# An antibody Fv against an Oceanobacillus helix-turn-helix protein

The target is a helix-turn-helix protein from Oceanobacillus. The site spans several helical stretches and their connecting loops, where aromatic and aliphatic side chains lie among charged and polar ones.

Target sequence: MSEIGDKLKKLREENGYTPEEIARELHFTKSVVWSYELGKREPSPKHLCQMAQLFGVTVDDILKEEKHKIVIDLQLDKTWEDYKLFVGHMELSKAEVEDAILLIKARRMVKSQTERRLNGSYGRRH

Starting Fv: VH: QITLKESGPTLVKPTQTLTLTCTFSGFSLTTPYVQLSWIRQPPGKALEWLALIDSDDDKENNPSLKSRLTVTKDTSKNQVVLTMTNMDPVDTATYYCARTDYEDDFEYWGQGTLVTVSS VL: DIQMTQSPSSLSTSVGDRVTITCRASQGVEKPLAWYQQKPGKAPKLLIYEASSLQSGVASRFSGSGSGTDFTFTISSLQPEDVATYFCQQLLYYPLTFGQGTKLEIK

Predicted complex (target, then binder):
Amino acid sequence: MSEIGDKLKKLREENGYTPEEIARELHFTKSVVWSYELGKREPSPKHLCQMAQLFGVTVDDILKEEKHKIVIDLQLDKTWEDYKLFVGHMELSKAEVEDAILLIKARRMVKSQTERRLNGSYGRRH
Amino acid sequence: QITLKESGPTLVKPTQTLTLTCTFSGFSLTTPYVQLSWIRQPPGKALEWLALIDSDDDKENNPSLKSRLTVTKDTSKNQVVLTMTNMDPVDTATYYCARTDYEDDFEYWGQGTLVTVSS
Amino acid sequence: DIQMTQSPSSLSTSVGDRVTITCRASQGVEKPLAWYQQKPGKAPKLLIYEASSLQSGVASRFSGSGSGTDFTFTISSLQPEDVATYFCQQLLYYPLTFGQGTKLEIK
């Protein structure tokens, strides 16, 4: 059983495509789509890139075995402290992470105040 | 045992419509991942793929002939029918039906039927 | 449409010789590439699929290789029963297209 094929089939179904529609969008035969999903052929790097782009995912998302997203809540110190966090090549210090969280909170506060002012304290036009 | 057999007229006049039937056994077009194609071969020349119909009732035609070709299926009779309009002497060829699926190219072929287009 | 061009068009050689036939695609066709044998008055017979995989029941003297645009079909030791026309076919893109064939004869 091909895990890549199963993942491709799942992604296709989640995006609402039939195998024929994938074949038409990517300009290859329906037989090739079937063979990829059933694990009878391994997709080329070119076709993986095309499929990833069509499904709005990365090639890594297709190639990985069953994985779940890692949830990191930056307000919970224990959650993010188990990871090394980077901006580019620079690892963030704890203080830099706290500053980034503060900036995000401040931006959200300003956005929320703007939305309340546009909508009024009495709600939208009623 | 999978078998396919083409039937229909062997002589057609120019401008007439050709209708060929592929009768098969050993599988059904309700079987998943199965496709039936029509392929022709003019005497001494290369094979040319014409059209297919599959178990999902999806169809593909060779774009060079698209307006002339119709493929239909009758699942209860295990038949696929090719209709080709406006025949011309250049369409003289042996016509084959052949089956593919997700694993293989054309593993199963009919014996072929020669269709001659002549005044 | 993807043109499949075979070389040579015909070949005459001796029993026991190694035979090599090439197939070139006008664009990359990757691995969905097949080789067929056709004897006069008969339907084609599938020998090689996926560029290099031997079809069940086919003699091991037949082999295929290549990728992208350039593919090779080989008979390691020609037998009298191998006299036929051989051709390649791509099935990655519609319309499906075949090579023009290579007629193989014995001297």
């Amino acid at each position: 059983m091909s895990e890549i094929g199963d993942k491709l089939k799942k992604l296709r179904e989640e995006n609402g495509y039939t195998p024929e529609e994938i074949a038409r969008e990517l300009h290859f035969t329906k037989s090739v789509v079937w063979s990829y999903e059933l694990g009878k052929r391994e997709p080329s790097p070119k076709h993986l890139c095309q499929m990833a782009q069509l499904f709005g995912v990365t090639v890594d998302d297709i190639l990985k075995e069953e994985k779940h997203k890692i949830v990191i809540d930056l307000q919970l110190d224990k959650t993010w402290e188990d990871y090394k966090l980077f901006v580019g090549h620079m690892e963030l210090s704890k203080a830099e992470v706290e500053d980034a969280i503060l900036l995000i909170k401040a931006r959200r506060m300003v956005k929320s105040q703007t939305e309340r002012r546009l909508n009024g304290s009495y709600g939208r036009r009623h | 045992q999978i078998t396919l057999k083409e039937s229909g007229p062997t002589l057609v006049k120019p401008t007439q419509t050709l209708t060929l039937t592929c009768t098969f056994s050993g599988f059904s077009l309700t079987t998943p991942y199965v496709q039936l194609s029509w392929i022709r071969q003019p005497p001494g020349k290369a094979l040319e793929w014409l059209a297919l119909i599959d178990s999902d009732d999806d169809k593909e035609n060779n774009p060079s002939l698209k307006s002339r070709l119709t493929v239909t299926k009758d699942t209860s009779k295990n038949q696929v029918v090719l209709t080709m309009t406006n025949m011309d002497p250049v369409d003289t060829a042996t016509y084959y039906c052949a089956r593919t699926d997700y694993e293989d190219d054309f593993e199963y072929w009919g014996q072929g039927t020669l269709v001659t287009v002549s005044s | 449409d993807i043109q499949m061009t075979q070389s040579p068009s015909s070949l005459s050689t001796s029993v026991g010789d190694r035979v090599t036939i090439t197939c070139r695609a006008s664009q990359g066709v990757e691995k969905p590439l097949a080789w067929y044998q056709q004897k006069p008055g008969k339907a084609p017979k599938l020998l090689i699929y996926e560029a290099s995989s031997l079809q069940s029941g086919v003699a091991s003297r037949f082999s295929g290789s290549g990728s992208g645009t350039d593919f090779t079909f080989t008979i390691s030791s020609l037998q009298p029963e191998d006299v036929a026309t051989y051709f390649c076919q791509q099935l990655l893109y519609y319309p499906l297209t075949f090579g023009q064939g290579t007629k193989l004869e014995i001297k």

Binder residues carry the prefix H: for the heavy chain or L: for the light chain, and target residues have no prefix. Numbering runs sequentially along each chain and follows no antibody convention. Nothing here is measured experimentally: all structures and binding effects are computational predictions.

In the starting model, the heavy chain covers Trp34, Leu38 and Lys40, and the aspartates of CDR-H2 gather around Lys30. The light chain follows the loop from His27 to Thr29 and reaches Arg41, Ser44 and His47. Each round alters the best design so far, called the reference, and is judged against it.

## The light-chain loops and the Trp34 patch

Round 1 makes the change L:E30Q in CDR-L1, and the variant is predicted to bind worse. L:Glu30 hydrogen-bonds to Ser44 and His47, whereas the glutamine finds no lasting partner. L:Tyr93 picks up a hydrogen bond to His47, evidently without making up the loss. Since the two side chains are nearly the same size, the charged carboxylate is probably the better acceptor here. The starting design remains the reference.

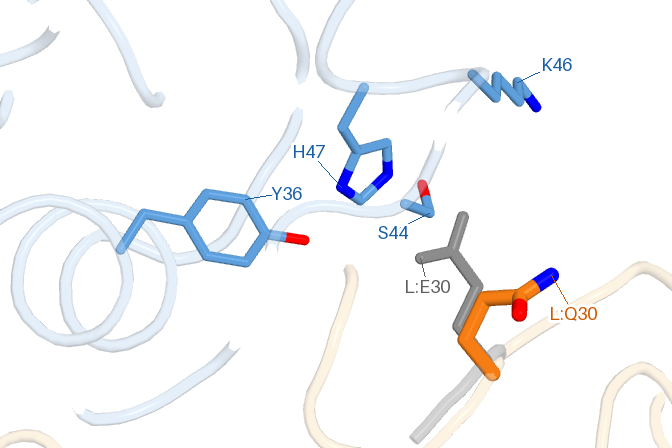
L:E30Q is shown near Tyr36, Ser44, Lys46 and His47, with the old side chain in gray, the new one in orange and target residues in blue. Here and below, any dashes link polar atoms that lie close in one sampled model; the discussion ignores those that don't recur across predictions.

Round 2 combines H:Y33D/L:E50S/L:Y94W and ranks far lower. In the reference, H:Tyr33 of CDR-H1 rests against Trp34 and Leu38, and L:Glu50 of CDR-L2 forms a salt bridge with Arg41. L:Tyr94 of CDR-L3 lies on Thr29 and hydrogen-bonds to the Lys30 backbone. The variant cannot be placed reliably on the target, so its contacts are unknown. Charge on a hydrophobic patch, a missing ion pair and a bulkier ring could each contribute, and none of the changes is kept.

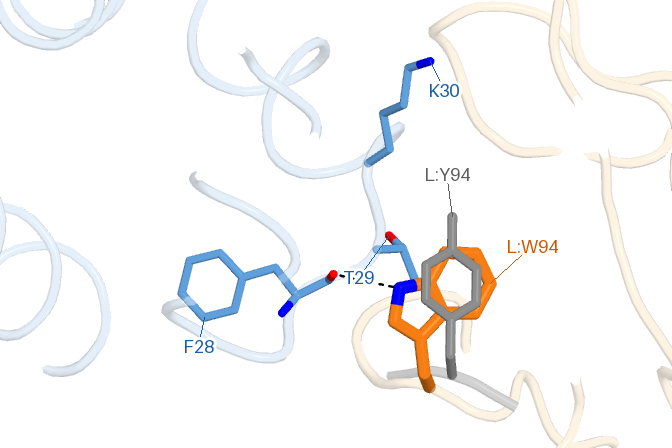
L:Y94W is shown with Phe28, Thr29 and Lys30.

In round 3, H:Y33K is predicted to diminish binding and is set aside. Lysine still lies against Trp34 and Leu38, so the list of partners does not explain the drop. A flexible chain may cover these residues less well than a flat ring, and its positive charge may be unwelcome on a surface that includes Lys40.

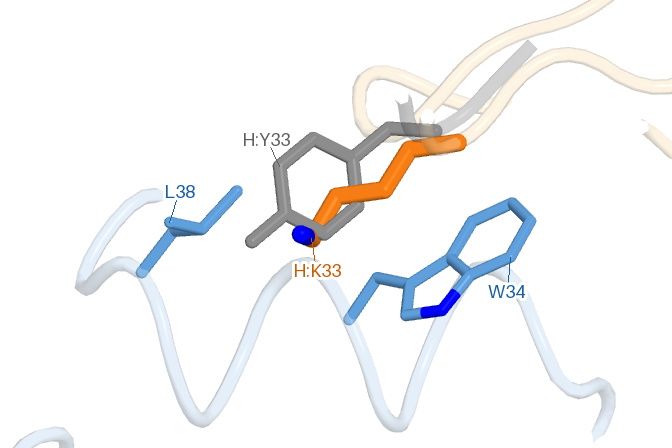
H:Y33K is shown beside Trp34 and Leu38.

Round 4 tries L:Y94M, which ranks lower than the reference. Methionine preserves the packing against Thr29 but has no hydroxyl to bond with the Lys30 backbone. This suggests that nonpolar contact supplies only part of what the tyrosine offers, and the tyrosine stays.

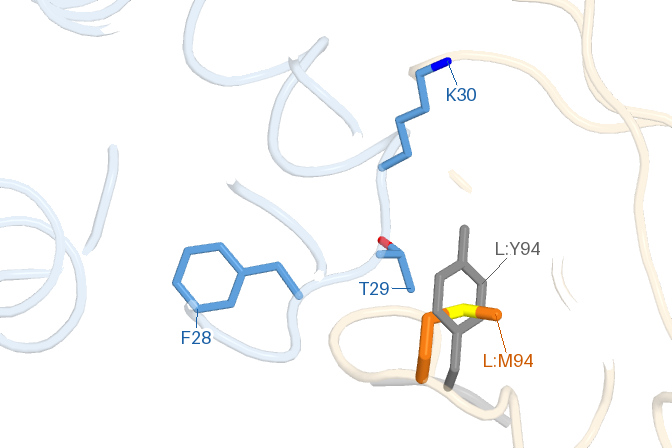
L:Y94M appears alongside Phe28, Thr29 and Lys30.

Round 5 tests L:Y94L, and this variant is also predicted to bind worse. Leucine touches Thr29 and gains a main-chain hydrogen bond with the His27 backbone, while neighbouring L:Tyr93 trades its packing on His27 for a hydrogen bond to His47. The link to the Lys30 backbone is again absent, making it the likeliest common cause in rounds 4 and 5. The reference is still the starting design.

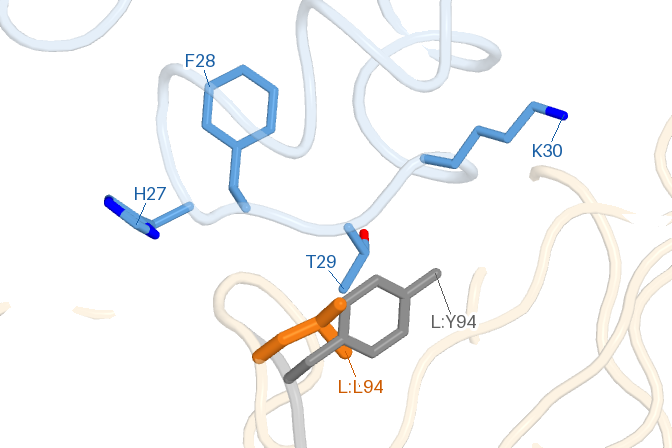
L:Y94L is shown with His27, Phe28, Thr29 and Lys30.

## CDR-H2 and the Glu20 helix

Round 6 introduces H:E60R, which is predicted to boost binding. H:Glu60 sits close to Glu20, placing like charges together where H:Asp58 already adds another. Arginine turns that encounter into a salt bridge and also packs against Arg24. Its charge is now near that of Arg24, but the gains appear to outweigh this repulsion. H:E60R is carried forward in the new reference.

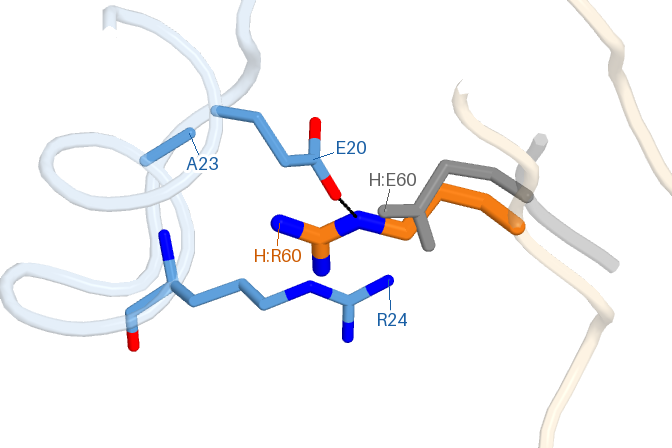
H:E60R is shown with Glu20, Ala23 and Arg24.

## Around Phe28, Lys30 and Trp34

With L:Y93I in round 7, the design ranks about the same. In the current reference, this CDR-L3 tyrosine contacts His27 and Phe28 and hydrogen-bonds to His47. Isoleucine retains only the Phe28 contact, so the interactions with the histidines seem to add little net benefit. A hydrogen bond in a model is not always an important one. The reference keeps L:Tyr93.

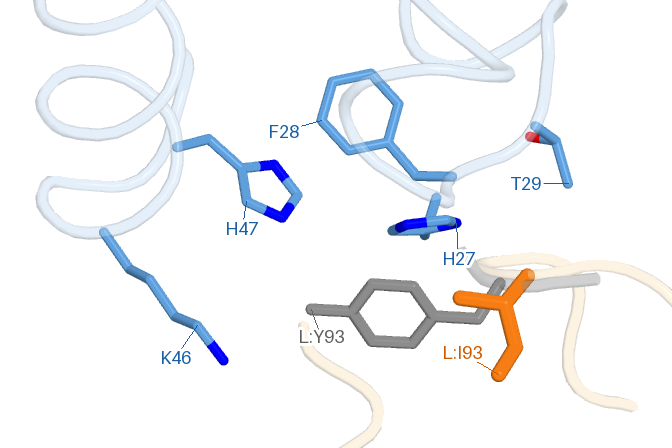
L:Y93I is shown among His27, Phe28, Thr29, Lys46 and His47.

Round 8 applies H:D56Q/L:E30H/L:Y94Q, and the result is predicted to bind far worse. The changes replace a salt-bridge partner of Lys30 in CDR-H2, the glutamate that bonds to Ser44, and the tyrosine that links to Thr29 and the Lys30 backbone. No dependable bound arrangement emerges from which to read new contacts. Earlier rounds show that both light-chain positions are sensitive, but the share of each change here is unresolved. All are discarded.

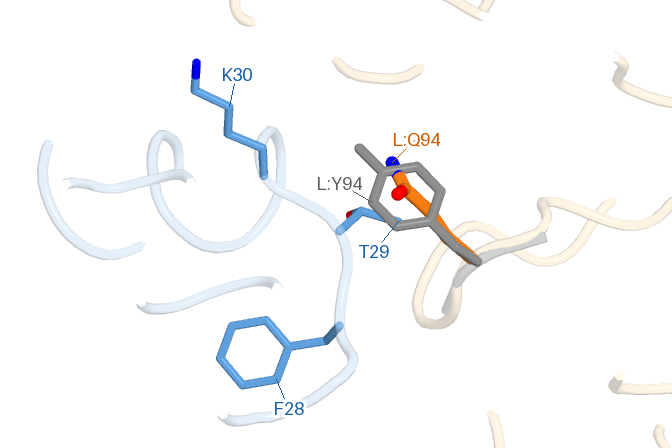
L:Y94Q is shown near Phe28, Thr29 and Lys30, with the variant superimposed on the earlier design's pose.

Round 9, H:Y33H, leaves predicted binding essentially unchanged. Histidine leans on Trp34 and Leu38 just as tyrosine does. Taken with the lysine result, this suggests that the patch suits a flat, largely uncharged ring and has no particular need for the tyrosine hydroxyl. H:Tyr33 remains in the reference.

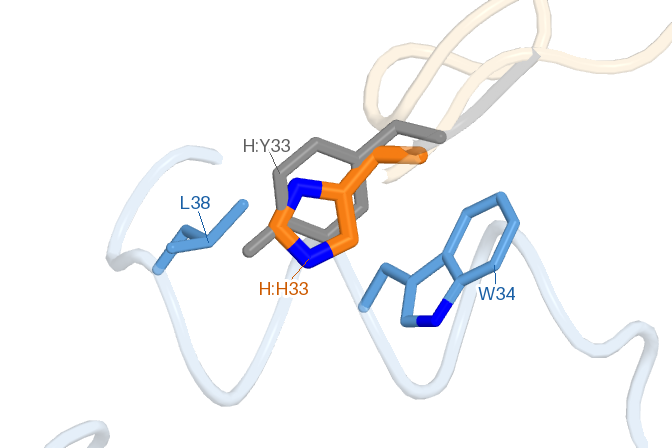
H:Y33H appears next to Trp34 and Leu38.

## CDR-L1 and the surface near Arg41

In round 10, L:P32Y ranks higher. Proline contacts only Arg41, whereas tyrosine keeps that contact, extends to Val32 and hydrogen-bonds to Tyr36. Nearby, packing against Phe28 passes from L:Tyr93 to L:Leu92. A large ring with a polar tip plausibly suits this mixed surface, covering nonpolar atoms while reaching a hydrogen-bond partner. The reference now carries H:E60R/L:P32Y.

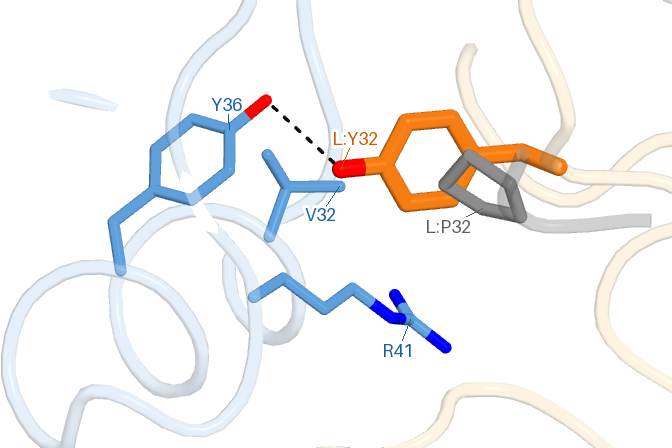
L:P32Y is shown with Val32, Tyr36 and Arg41.

Round 11 follows with L:Y32A, which is predicted to diminish binding. Alanine loses Val32 and Tyr36 and only grazes Arg41. H:Tyr102 gains a backbone hydrogen bond to Ser35, and the Phe28 contact returns from L:Leu92 to L:Tyr93, but these shifts do not compensate. The benefit in round 10 therefore seems to come from the tyrosine side chain itself, beyond any effect of removing proline. L:Tyr32 is retained.

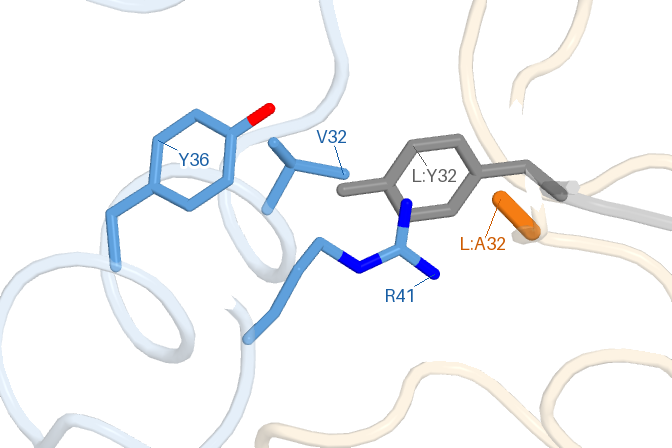
L:Y32A is shown facing Val32, Tyr36 and Arg41.

## CDR-H1, CDR-H3 and the neighbouring light-chain loops

Round 12 makes H:L36V in CDR-H1 and ranks about level with the reference. Neither leucine nor valine holds a persistent contact with the target. Shortening this hydrophobic side chain appears to be tolerated, but the change is not adopted.

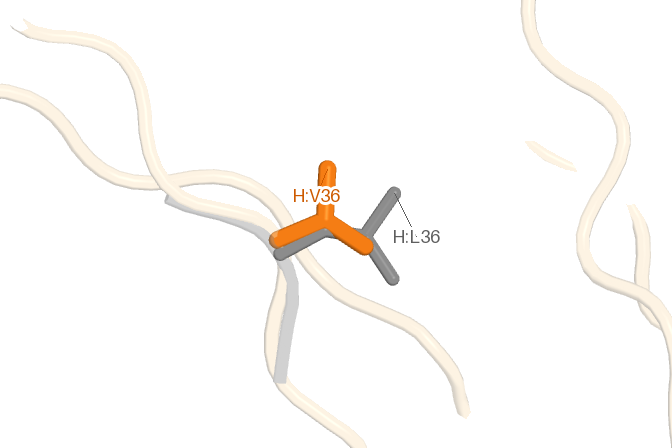
H:L36V is shown with no target residue near enough to be drawn.

Round 13 reverses a CDR-H3 charge with H:E103R, and predicted binding stays about the same. H:Glu103 forms a salt bridge with Lys40 in the starting model, but in the current reference it merely brushes Arg41. The arginine makes a backbone hydrogen bond to Arg41. With no ion pair left to break, the sign of the charge may matter little here. The reference is unchanged.

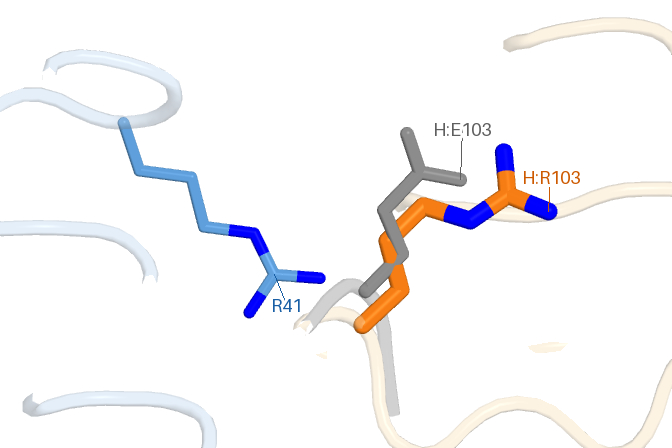
H:E103R is shown beside Arg41.

Round 14 brings together H:D104G/L:K31S/L:L91Y, and the variant is predicted to bind better. H:Asp104 has no stable target contact, and the glycine that replaces it only skims Ser31. Neither L:Lys31 nor L:Ser31 engages the target steadily, and L:Tyr91 keeps the backbone hydrogen bond to Thr29 that leucine makes. These contacts do not account for the gain. A more pliable CDR-H3 or better packing between the loops is possible, but no single change can be credited. All three enter the reference.

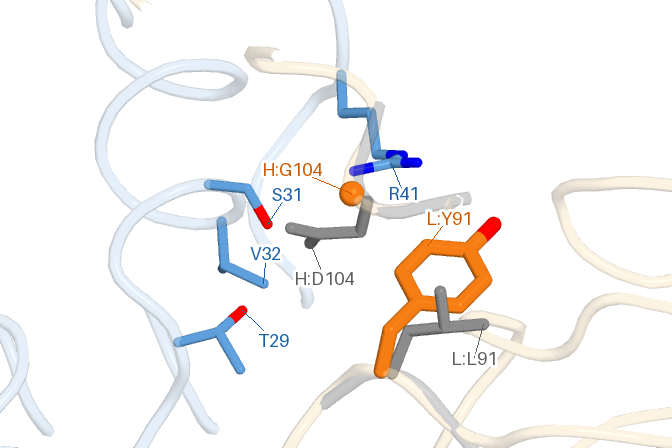
L:L91Y and H:D104G are shown with Thr29, Ser31, Val32 and Arg41.

## The whole interface

The best design overall is that of round 14, which carries H:E60R/H:D104G/L:K31S/L:P32Y/L:L91Y. It ranks far higher than the starting Fv, and its interface is modelled with confidence.

Final Fv: VH: QITLKESGPTLVKPTQTLTLTCTFSGFSLTTPYVQLSWIRQPPGKALEWLALIDSDDDKRNNPSLKSRLTVTKDTSKNQVVLTMTNMDPVDTATYYCARTDYEGDFEYWGQGTLVTVSS VL: DIQMTQSPSSLSTSVGDRVTITCRASQGVESYLAWYQQKPGKAPKLLIYEASSLQSGVASRFSGSGSGTDFTFTISSLQPEDVATYFCQQYLYYPLTFGQGTKLEIK

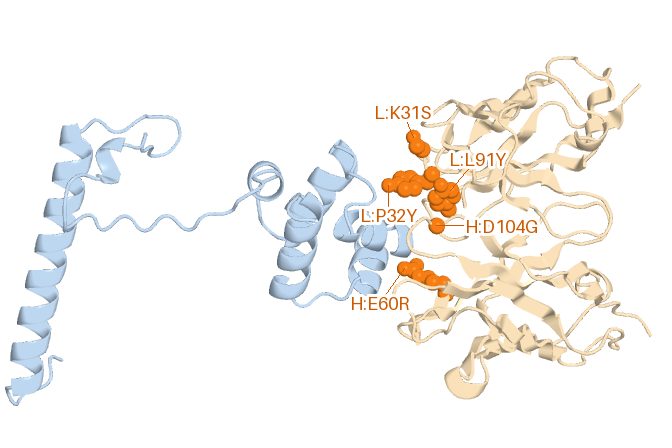
The whole final complex is shown with the target in pale blue, the binder in pale orange and the side chains that differ from the start as orange spheres.

On the heavy chain, the predictions favor charges matched to their local partners. Arginine is preferred over glutamate at H:60, opposite Glu20, while H:Asp54, H:Asp56 and H:Asp58 pair with Lys30, although none of these aspartates is tested alone. Trp34 and Leu38 are covered by H:Tyr102 and by a ring at H:33, where tyrosine and histidine serve about equally.

On the light chain, they favor a carboxylate at L:30 for Ser44 and His47, a tyrosine at L:32 spanning Val32, Tyr36 and Arg41, and a tyrosine at L:94 that reaches the Lys30 backbone. The salt bridge from L:Glu50 to Arg41 and the backbone hydrogen bonds from L:91 and L:92 to Thr29 appear in both the starting and final models. Positions L:93, H:36 and H:103 tolerate the substitutions tried, and H:D104G/L:K31S/L:L91Y is supported only as a set.

The predictions argue against lysine at H:33, glutamine at L:30, a small side chain at L:32, and methionine or leucine at L:94. They count most heavily against the combinations that replace several side chains already engaged in salt bridges, hydrogen bonds or aromatic packing.